The target was a chordate glutathione-specific gamma-glutamylcyclotransferase.

Target sequence: MWIFGYGSLIWSVDFPYQKKMTGHIKGFSRRFWQGSIRYRGNPAKPGRVVTLVKDPEDCVWGVAYQLPEKNLDGILEHLAFRENIYHKESVPFYPVDPSTQPFGVMVHVSVKNENNPHYLGPASLEDMSHQIVQSSGCAGRNSEYVYKLAEFMRTEAPDKQDDQLYNLERMVREREANHTE

Starting nanobody, numbered sequentially along the chain: EVQLLESGGGLVQAGDSLRLSCAASGRTVRDYVFGWFRQAPGKEREFVAAIIWIIDSTYYADSVKGRFTISRDNAKNTVYLQMNSLKPEDTAIYYCAAVDGGDVAAIKQAEYVDYWGQGTQVTVSS

In silico complex, binder last:
């Protein structure tokens, strides 16, 4: 079984895996529409983290991880702890290595209902950048999340034009540079 | 909710070994990340080790890697900290900690810990 990381799973892995591969999935856009009240924010100042939204003309770069057979049910249960705010889909993954055939991966997508009271949905880049610079949680500052994701894209998918991510990064960096301590 | 009870602290000499226990009671322990913190006199609580119960993944502070081992016993709902090659700088009150929901990032920072034990003193004489 393979799972696909497109947010913090790209750099923060707390489960065992046998293999990992960089690549992309098609038919989705990455959007900072999921609220974070623990990892990258708190209830008073929620952060923004990514989810997937359907978009037939776009793709999302990330990392696929092959889960070991040993204790697979425990690993899946650990990953599903937040299942009330995510649903699972199986989608084709396209490795960066062209000699590897596409294969199915499991993705986690935020639900848009009462089971996910922290789904924030769309906002202007100005509003998102203002929110992000004010938010931090147990994983650190919400701005660092944006920076790590943008660095992954520059390193692993330099030809992918992700204007929303790069514009958001620029605006967050500008707001942080103007913050007095 | 979970209740945490540490035991196994004491006075030992440098180079000795000691095993701490943390008995967990209450809700199903499998939903928690457990850890150990320590607090030396005049210092803040610092992270020592953590374990994700359900997948048995372990994490350590750099200062204890290779000397300390965290483990758990499903039958007894107990977390252990095996401390080998103890040094005087390991002298501290050791606290068992738990975070609901498998949250490794939270267990590493004292302010995000959901449940604390009472603490047990470990003193390592030179």
């Amino acid at each position: 079984m393979w799972i696909f990381g497109y947010g913090s799973l790209i750099w923060s892995v707390d489960f065992p895996y046998q293999k990992k591969m960089t690549g992309h999935i098609k038919g989705f856009s990455r959007r900072f529409w999921q609220g974070s009240i623990r990892y990258r924010g708190n209830p008073a100042k929620p952060g923004r983290v990514v989810t997937l939204v359907k978009d037939p003309e776009d793709c999302v770069w990330g990392v696929a991880y092959q889960l070991p057979e040993k204790n697979l049910d425990g690993i899946l249960e650990h990953l599903a702890f937040r299942e009330n705010i995510y649903h699972k889909e199986s989608v084709p993954f396209y490795p960066v290595d062209p000699s590897t055939q596409p294969f199915g991966v499991m993705v986690h997508v935020s639900v848009k209902n009462e089971n996910n009271p922290h789904y924030l949905g769309p906002a202007s880049l100005e509003d998102m950048s203002h929110q992000i610079v004010q938010s931090s949680g147990c994983a650190g500052r919400n701005s660092e999340y944006v920076y790590k994701l943008a660095e992954f894209m520059r390193t692993e998918a330099p030809d992918k034009q992700d204007d929303q991510l790069y514009n958001l990064e620029r605006m967050v960096r500008e707001r942080e540079a103007n913050h007095t301590e | 909710e979970v209740q945490l009870l540490e035991s196994g602290g004491g006075l030992v000499q440098a180079g000795d070994s000691l095993r701490l226990s943390c008995a967990a009671s209450g809700r199903t322990v499998r939903d928690y990340v457990f850890g150990w913190f320590r607090q030396a006199p005049g210092k803040e609580r610092e992270f020592v080790a953590a374990i994700i119960w359900i997948i048995d993944s372990t994490y350590y502070a750099d200062s204890v890697k290779g000397r300390f081992t965290i483990s758990r016993d499903n039958a007894k709902n107990t977390v252990y900290l095996q401390m080998n090659s103890l040094k005087p700088e390991d002298t501290a009150i050791y606290y068992c900690a738990a975070v609901d929901g498998g949250d490794v990032a939270a267990i590493k920072q004292a302010e995000y810990v959901d449940y604390w034990g009472q603490g047990t003193q470990v003193t390592v004489s030179s």

Nothing was measured in the lab: every structure was computed, and every effect was judged from the predicted interface.

## Step 1: G101S

With G101S engineered into the binder, the target was predicted to find it a looser partner. The replacement put a small polar side chain on a CDR3 glycine. Neither the starting design nor the variant could be placed reliably on the target, so no contact explained the decline. The starting design remained the incumbent, meaning the best design so far.

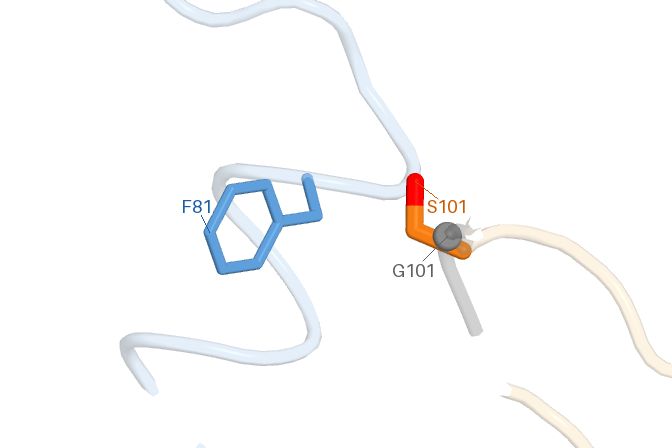
G101S is shown near target F81, with the old side chain in gray, the new one in orange and the target's residues in blue. Dashes in these pictures mark polar contacts in a single prediction; only those that persist from model to model count as bonds in the text.

## Step 2: I55R

The predicted effect of I55R on binding was to weaken it. In CDR2, a branched hydrophobic side chain gave way to a long, positively charged one. The binding arrangement was uncertain before and after, which left the cause open, and the binder kept I55.

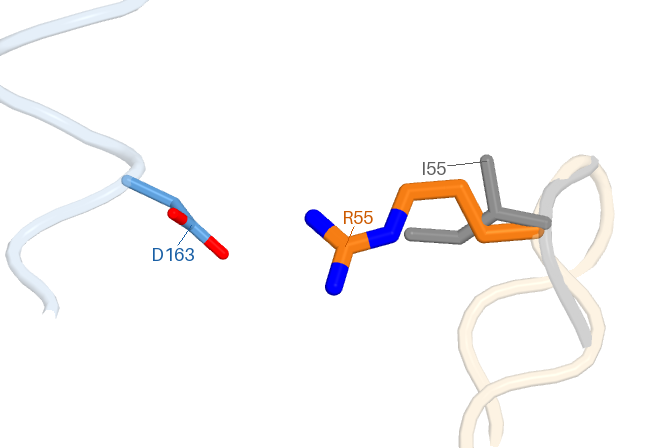
I55R is shown with target D163, the old binder laid onto the new pose.

## Step 3: V29I and A105D

Within the binder, V29I and A105D together did not appreciably alter its computed affinity for the target. The first slightly enlarged a hydrophobic CDR1 residue, and the second added a short acidic side chain to CDR3. The variant still had no dependable pose, and two silent replacements could not be told from two that cancelled. Neither was kept.

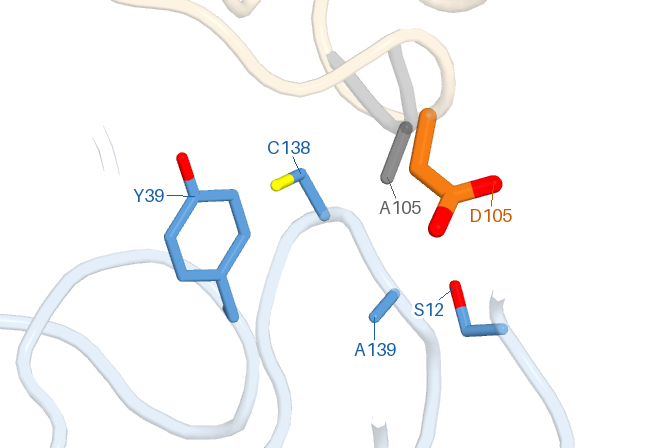
A105D is shown with target S12, Y39, C138 and A139.

## Step 4: G101V

Applied to the incumbent, G101V was predicted to be roughly neutral for binding the target. Valine is bulkier than serine and restricts the backbone more, yet it fared better at this CDR3 position, so size alone did not account for step 1. With no trustworthy contacts to compare, the difference went unexplained. Glycine stayed.

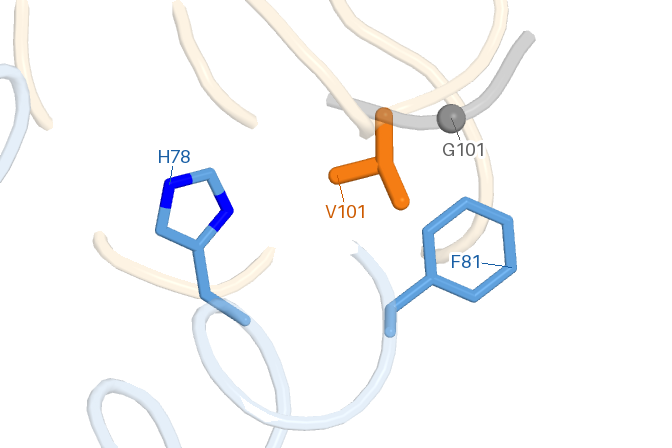
G101V is shown with target H78 and F81.

## Step 5: I54Q and Q109V

Once I54Q and Q109V were introduced, the binder was expected to be a looser partner for the target. CDR2 traded a hydrophobic side chain for a polar amide, while CDR3 made the opposite trade. The complex remained poorly defined, and the loss could not be assigned to either replacement. Both were dropped.

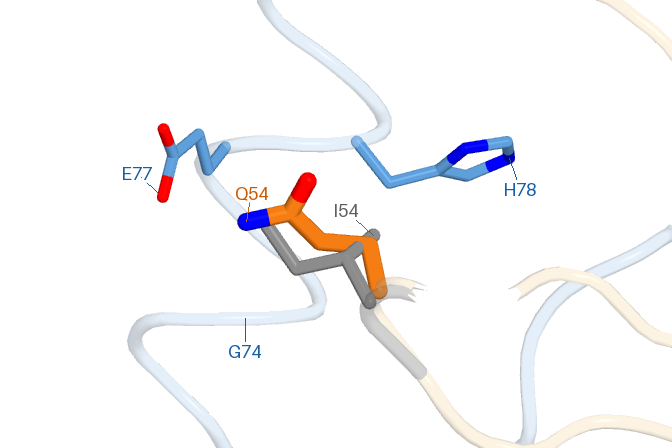
I54Q is shown with target G74, E77 and H78.

## Step 6: I54H

What I54H did to modelled binding was weaken it. This time the CDR2 isoleucine changed alone, to a flat and more polar ring. The result suggested that isoleucine suited the position better, although no reliable pose was available to show why. The incumbent was unchanged.

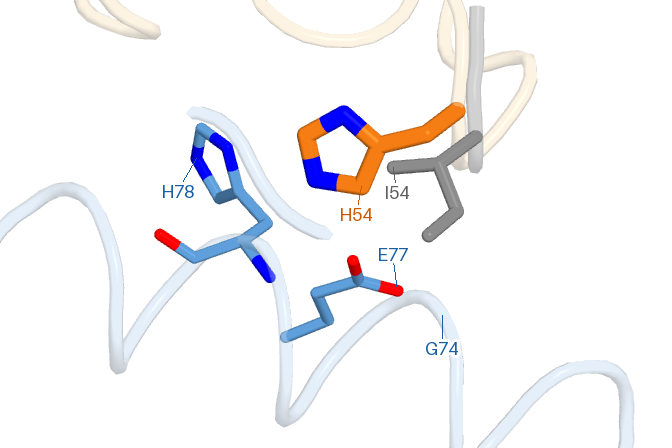
I54H is shown with target G74, E77 and H78.

## Step 7: I54T and G102K

The combined I54T and G102K changes left the binder's predicted affinity about where it had been. Threonine preserved isoleucine's branching close to the CDR2 backbone, and lysine added a positive charge to CDR3. The placement was again uncertain, and one replacement might have masked the other. Neither was carried forward.

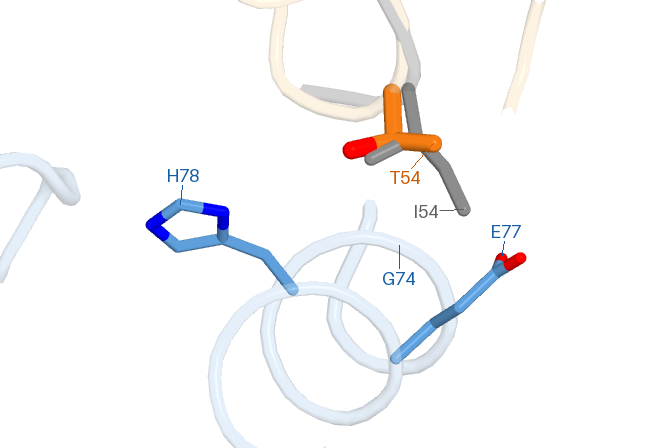
I54T is shown with target G74, E77 and H78.

## Step 8: D103F

Applied to the starting design, D103F was predicted to be beneficial for binding the target. With aspartate at this CDR3 position, the binder had no well-defined place on the target. With phenylalanine it had one, and the new ring rested against target loop residues R38 and Y39.

An aromatic ring can lie along an arginine side chain and against a tyrosine, and it is much easier to take out of water than a carboxylate. That probably gave CDR3 an anchor. The variant became the incumbent.

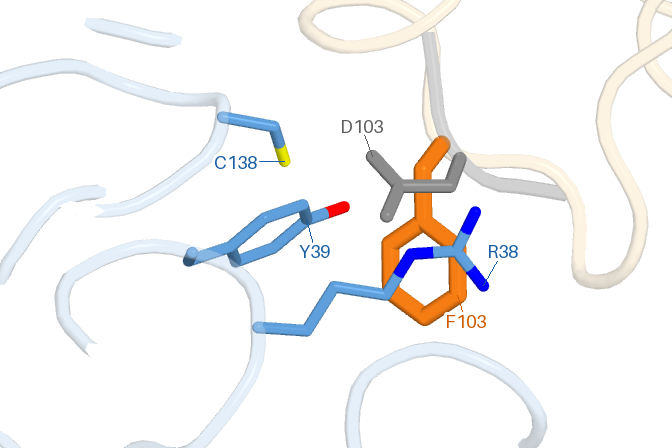
D103F is shown with target R38, Y39 and C138.

## Step 9: I55K and Y112W

With I55K and Y112W built in, the target was predicted to find the binder a far looser partner. In the incumbent, I55 of CDR2 nestled among target F15, I75 and H78. Binder Y112, in CDR3, lay against target G137 and C138 and hydrogen-bonded to the G137 backbone. The variant could no longer be placed with confidence.

Lysine would have brought a charge into a largely hydrophobic site, while tryptophan added bulk and removed the tyrosine hydroxyl. This step alone could not divide the blame, and both replacements were discarded.

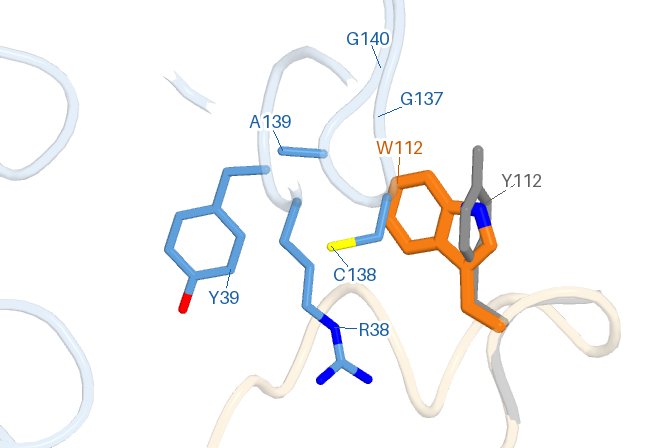
Y112W is shown with target R38, Y39 and G137 through G140, the variant laid onto the earlier design's pose.

## Step 10: G101L

The computed effect of G101L on binding was to weaken it. The CDR3 glycine had only grazed target F81, whereas leucine packed against both H78 and F81 on the target's helix. Elsewhere in the loop, the backbones of binder G102 and V104 gained hydrogen bonds to target Y39. However, the binder's D100 backbone lost its bond to target R38, and binder Y112 lost its bond to the G137 backbone.

Accommodating leucine apparently rearranged CDR3 at a cost that the new contacts did not repay. Since serine and valine had also brought no gain, G101 was retained.

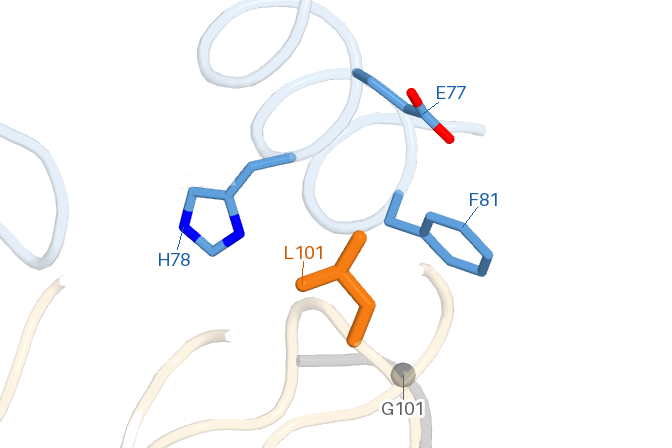
G101L is shown with target E77, H78 and F81.

## Step 11: S57T and A105E

Within the binder, the paired S57T and A105E changes increased its predicted affinity for the target. In CDR2, S57 had only brushed target D14 and P16, but T57 formed a hydrogen bond to the D14 backbone. In CDR3, E105 kept the alanine's packing against target C138 and A139, extended it to Y39, and hydrogen-bonded to S12 and Y39.

Threonine's extra methyl may have steadied its hydroxyl, and glutamate seemed long enough to pack with its stem while reaching polar partners with its tip. The shorter aspartate in step 3 was not a fair comparison, having been tried with V29I and before D103F. Neither replacement was tested alone, so the credit belonged to the pair, and both joined the incumbent.

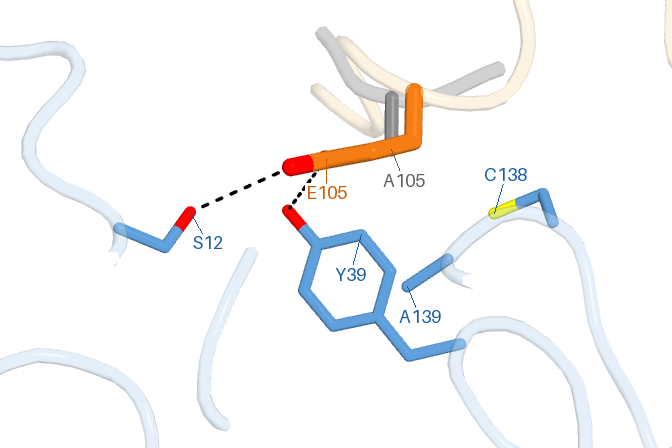
A105E is shown with target S12, Y39, C138 and A139.

## Step 12: Y112F

Applied to the incumbent, Y112F was predicted to be about neutral for binding. Removing the hydroxyl from this CDR3 residue cost the hydrogen bond to the target's G137 backbone. The ring still packed against G137 and C138, and the residue's own backbone still bonded to target R38.

The hydroxyl therefore seemed dispensable, perhaps because it traded a bond to water for a similar bond to the target. With nothing gained, Y112 stayed.

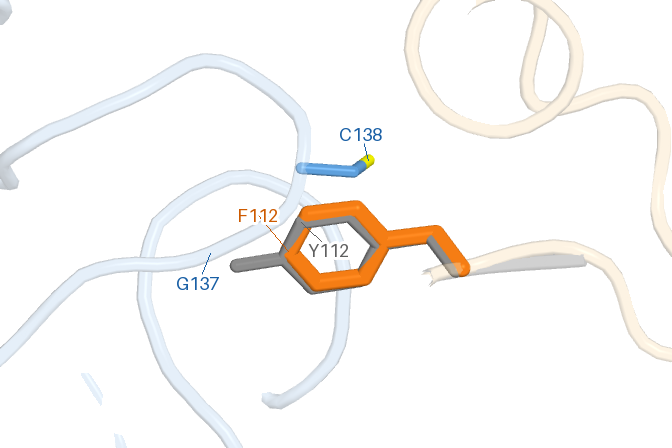
Y112F is shown with target G137 and C138.

## Step 13: I55G

With I55G engineered in, the binder was expected to be a much looser partner for the target. Glycine removed the side chain that had packed against target F15, I75 and H78, and the complex lost its defined pose. An emptied hydrophobic site, possibly together with a floppier CDR2, was the likely cause. The incumbent kept I55.

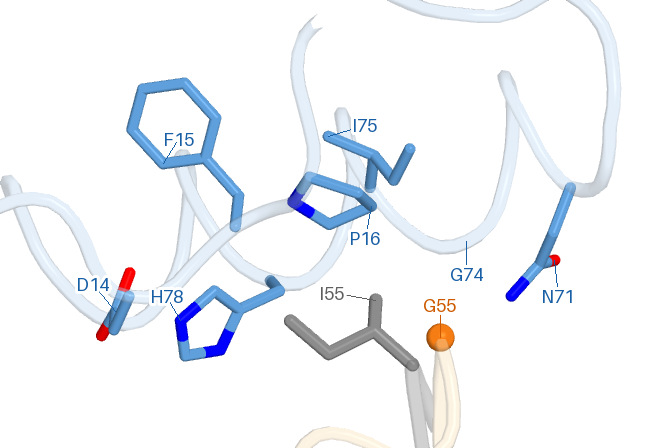
I55G is shown with target D14, F15, P16, N71, G74, I75 and H78, the variant laid onto the earlier design's pose.

## Step 14: I55F

What I55F did to predicted binding was weaken it severely. Phenylalanine kept the isoleucine's contacts with target F15, I75 and H78 and reached D14 and P16 as well. Its CDR2 neighbors paid for this: binder I52 came away from target D14 and H78, and binder I54 from target E77.

The rigid ring appeared to fit only by displacing the surrounding loop. Read alongside glycine and the charged replacements, this suggested that the site required the right shape as well as hydrophobicity. The variant was set aside.

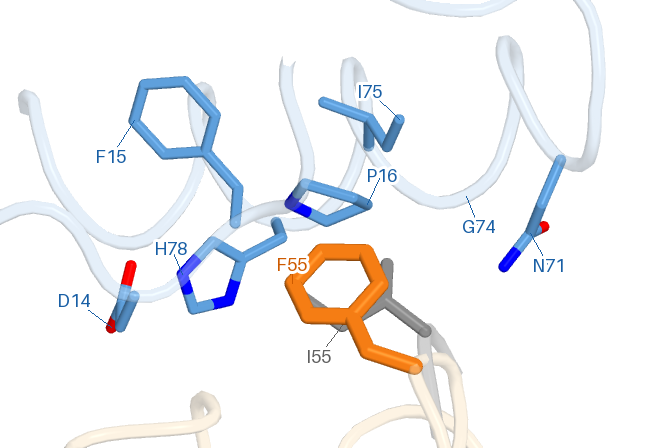
I55F is shown with target D14, F15, P16, N71, G74, I75 and H78.

## Step 15: Q109Y

The Q109Y change decreased the binder's computed affinity for the target. The CDR3 glutamine had hydrogen-bonded to the backbone of target C138, whereas tyrosine made only glancing contact with that residue. Binder E105 also lost its bond to target S12, and binder I54 lost its packing against H78.

A slim, flexible amide probably suited this backbone partner better than a hydrophobic side chain did. That reading was compatible with step 5, although Q109V had not been isolated there. Q109 was retained.

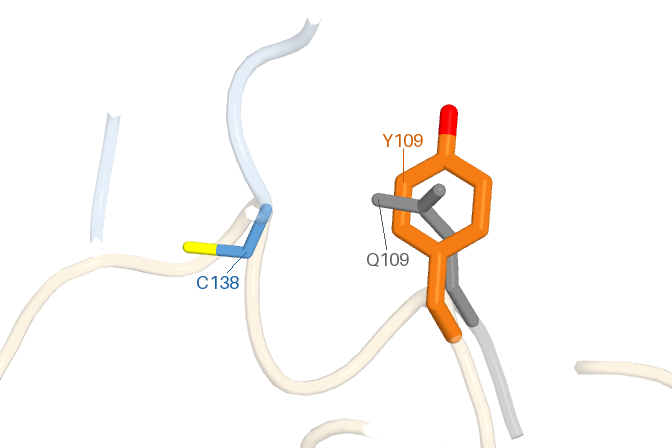
Q109Y is shown with target C138.

## Step 16: I55Y and Y112W

Applied together, I55Y and Y112W were predicted to be detrimental to binding the target. Like phenylalanine, Y55 added target D14 and P16 to the isoleucine's contacts, and it also hydrogen-bonded to H78. CDR2 again gave ground, as binder I52 lost contact with target H78, I54 with E77, and T57 lost its bond to the D14 backbone. In CDR3, W112 kept the packing on target G137 and C138 and the backbone bond to R38, but not the bond to G137.

Because that last bond had seemed dispensable in step 12, crowding at position 55 was the likelier cause, though tryptophan could not be cleared. The contacts did not settle why this pair suffered less than I55F alone. Neither replacement was kept.

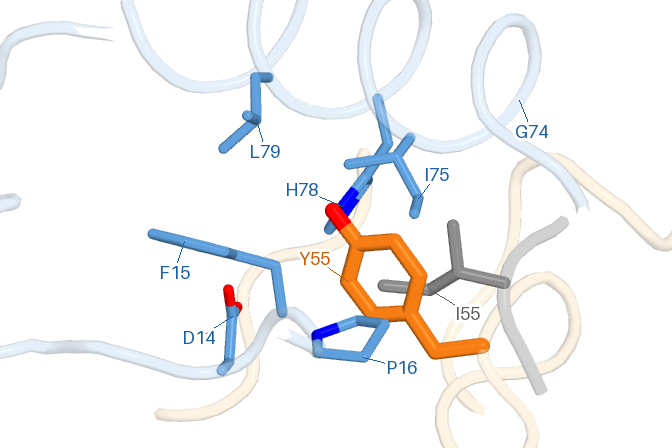
I55Y is shown with target D14, F15, P16, G74, I75, H78 and L79.

## Step 17: D31R

With D31R engineered into the binder, the target was predicted to find it a tighter partner. The CDR1 aspartate had packed against target F81 while sitting close to the like-charged E77. Arginine kept the F81 contact and removed that unfavorable pairing.

R31 formed no salt bridge of its own, so relief of repulsion was the simplest explanation. In the resulting model, it was the neighboring binder residue R30 that paired with target E77. The replacement was carried forward.

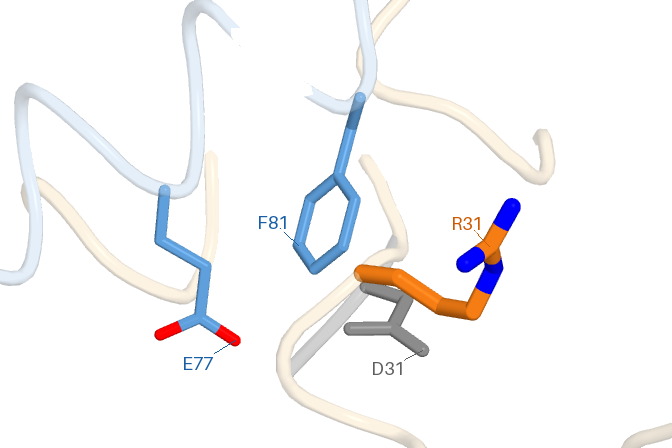
D31R is shown with target E77 and F81.

## The final design

The best design overall carried D31R, S57T, D103F and A105E. It was predicted to bind far better than the start, although its modelled interface was only moderately confident.

Final sequence: EVQLLESGGGLVQAGDSLRLSCAASGRTVRRYVFGWFRQAPGKEREFVAAIIWIIDTTYYADSVKGRFTISRDNAKNTVYLQMNSLKPEDTAIYYCAAVDGGFVEAIKQAEYVDYWGQGTQVTVSS

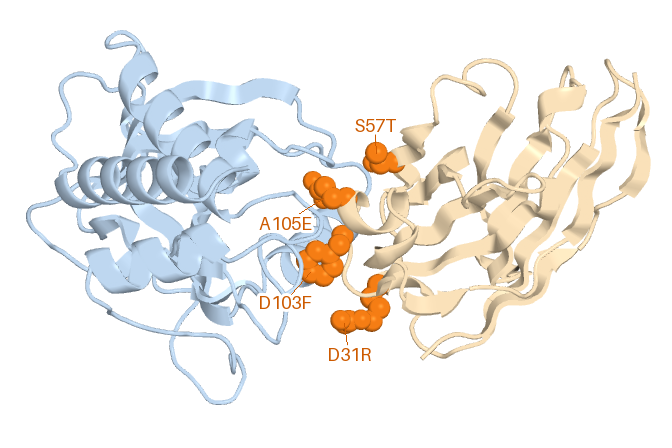
The whole final complex is shown with the target in pale blue, the binder in pale orange and the side chains that differ from the start as orange spheres.

## What the predictions favored

On the target's helical side, the predictions favored branched hydrophobic residues in CDR2. Binder I55 fitted among target F15, I75 and H78, flanked by I52 on D14 and H78 and by I54 on G74, E77 and H78. The I54 backbone bonded to target N71, and T57 supplied a hydroxyl for the D14 backbone. Near target E77 and F81, CDR1 did better with positive charge, as R30 and R31.

On the target's loops, the models favored an aromatic residue at binder position 103, against R38, Y39 and C138. The best design also had glutamate at 105 reaching target S12 and Y39, small A106 against C138, and a glutamine at 109 bonding to the C138 backbone. Either tyrosine or phenylalanine served at 112, and binder D114 formed a salt bridge with target R38.

The predictions argued against glycine, positive charge or an aromatic ring at binder position 55, histidine at 54, serine or leucine at 101, tyrosine at 109, and aspartate facing target E77. Larger side chains that gained contacts for themselves fared worse when their neighbors lost contacts in exchange.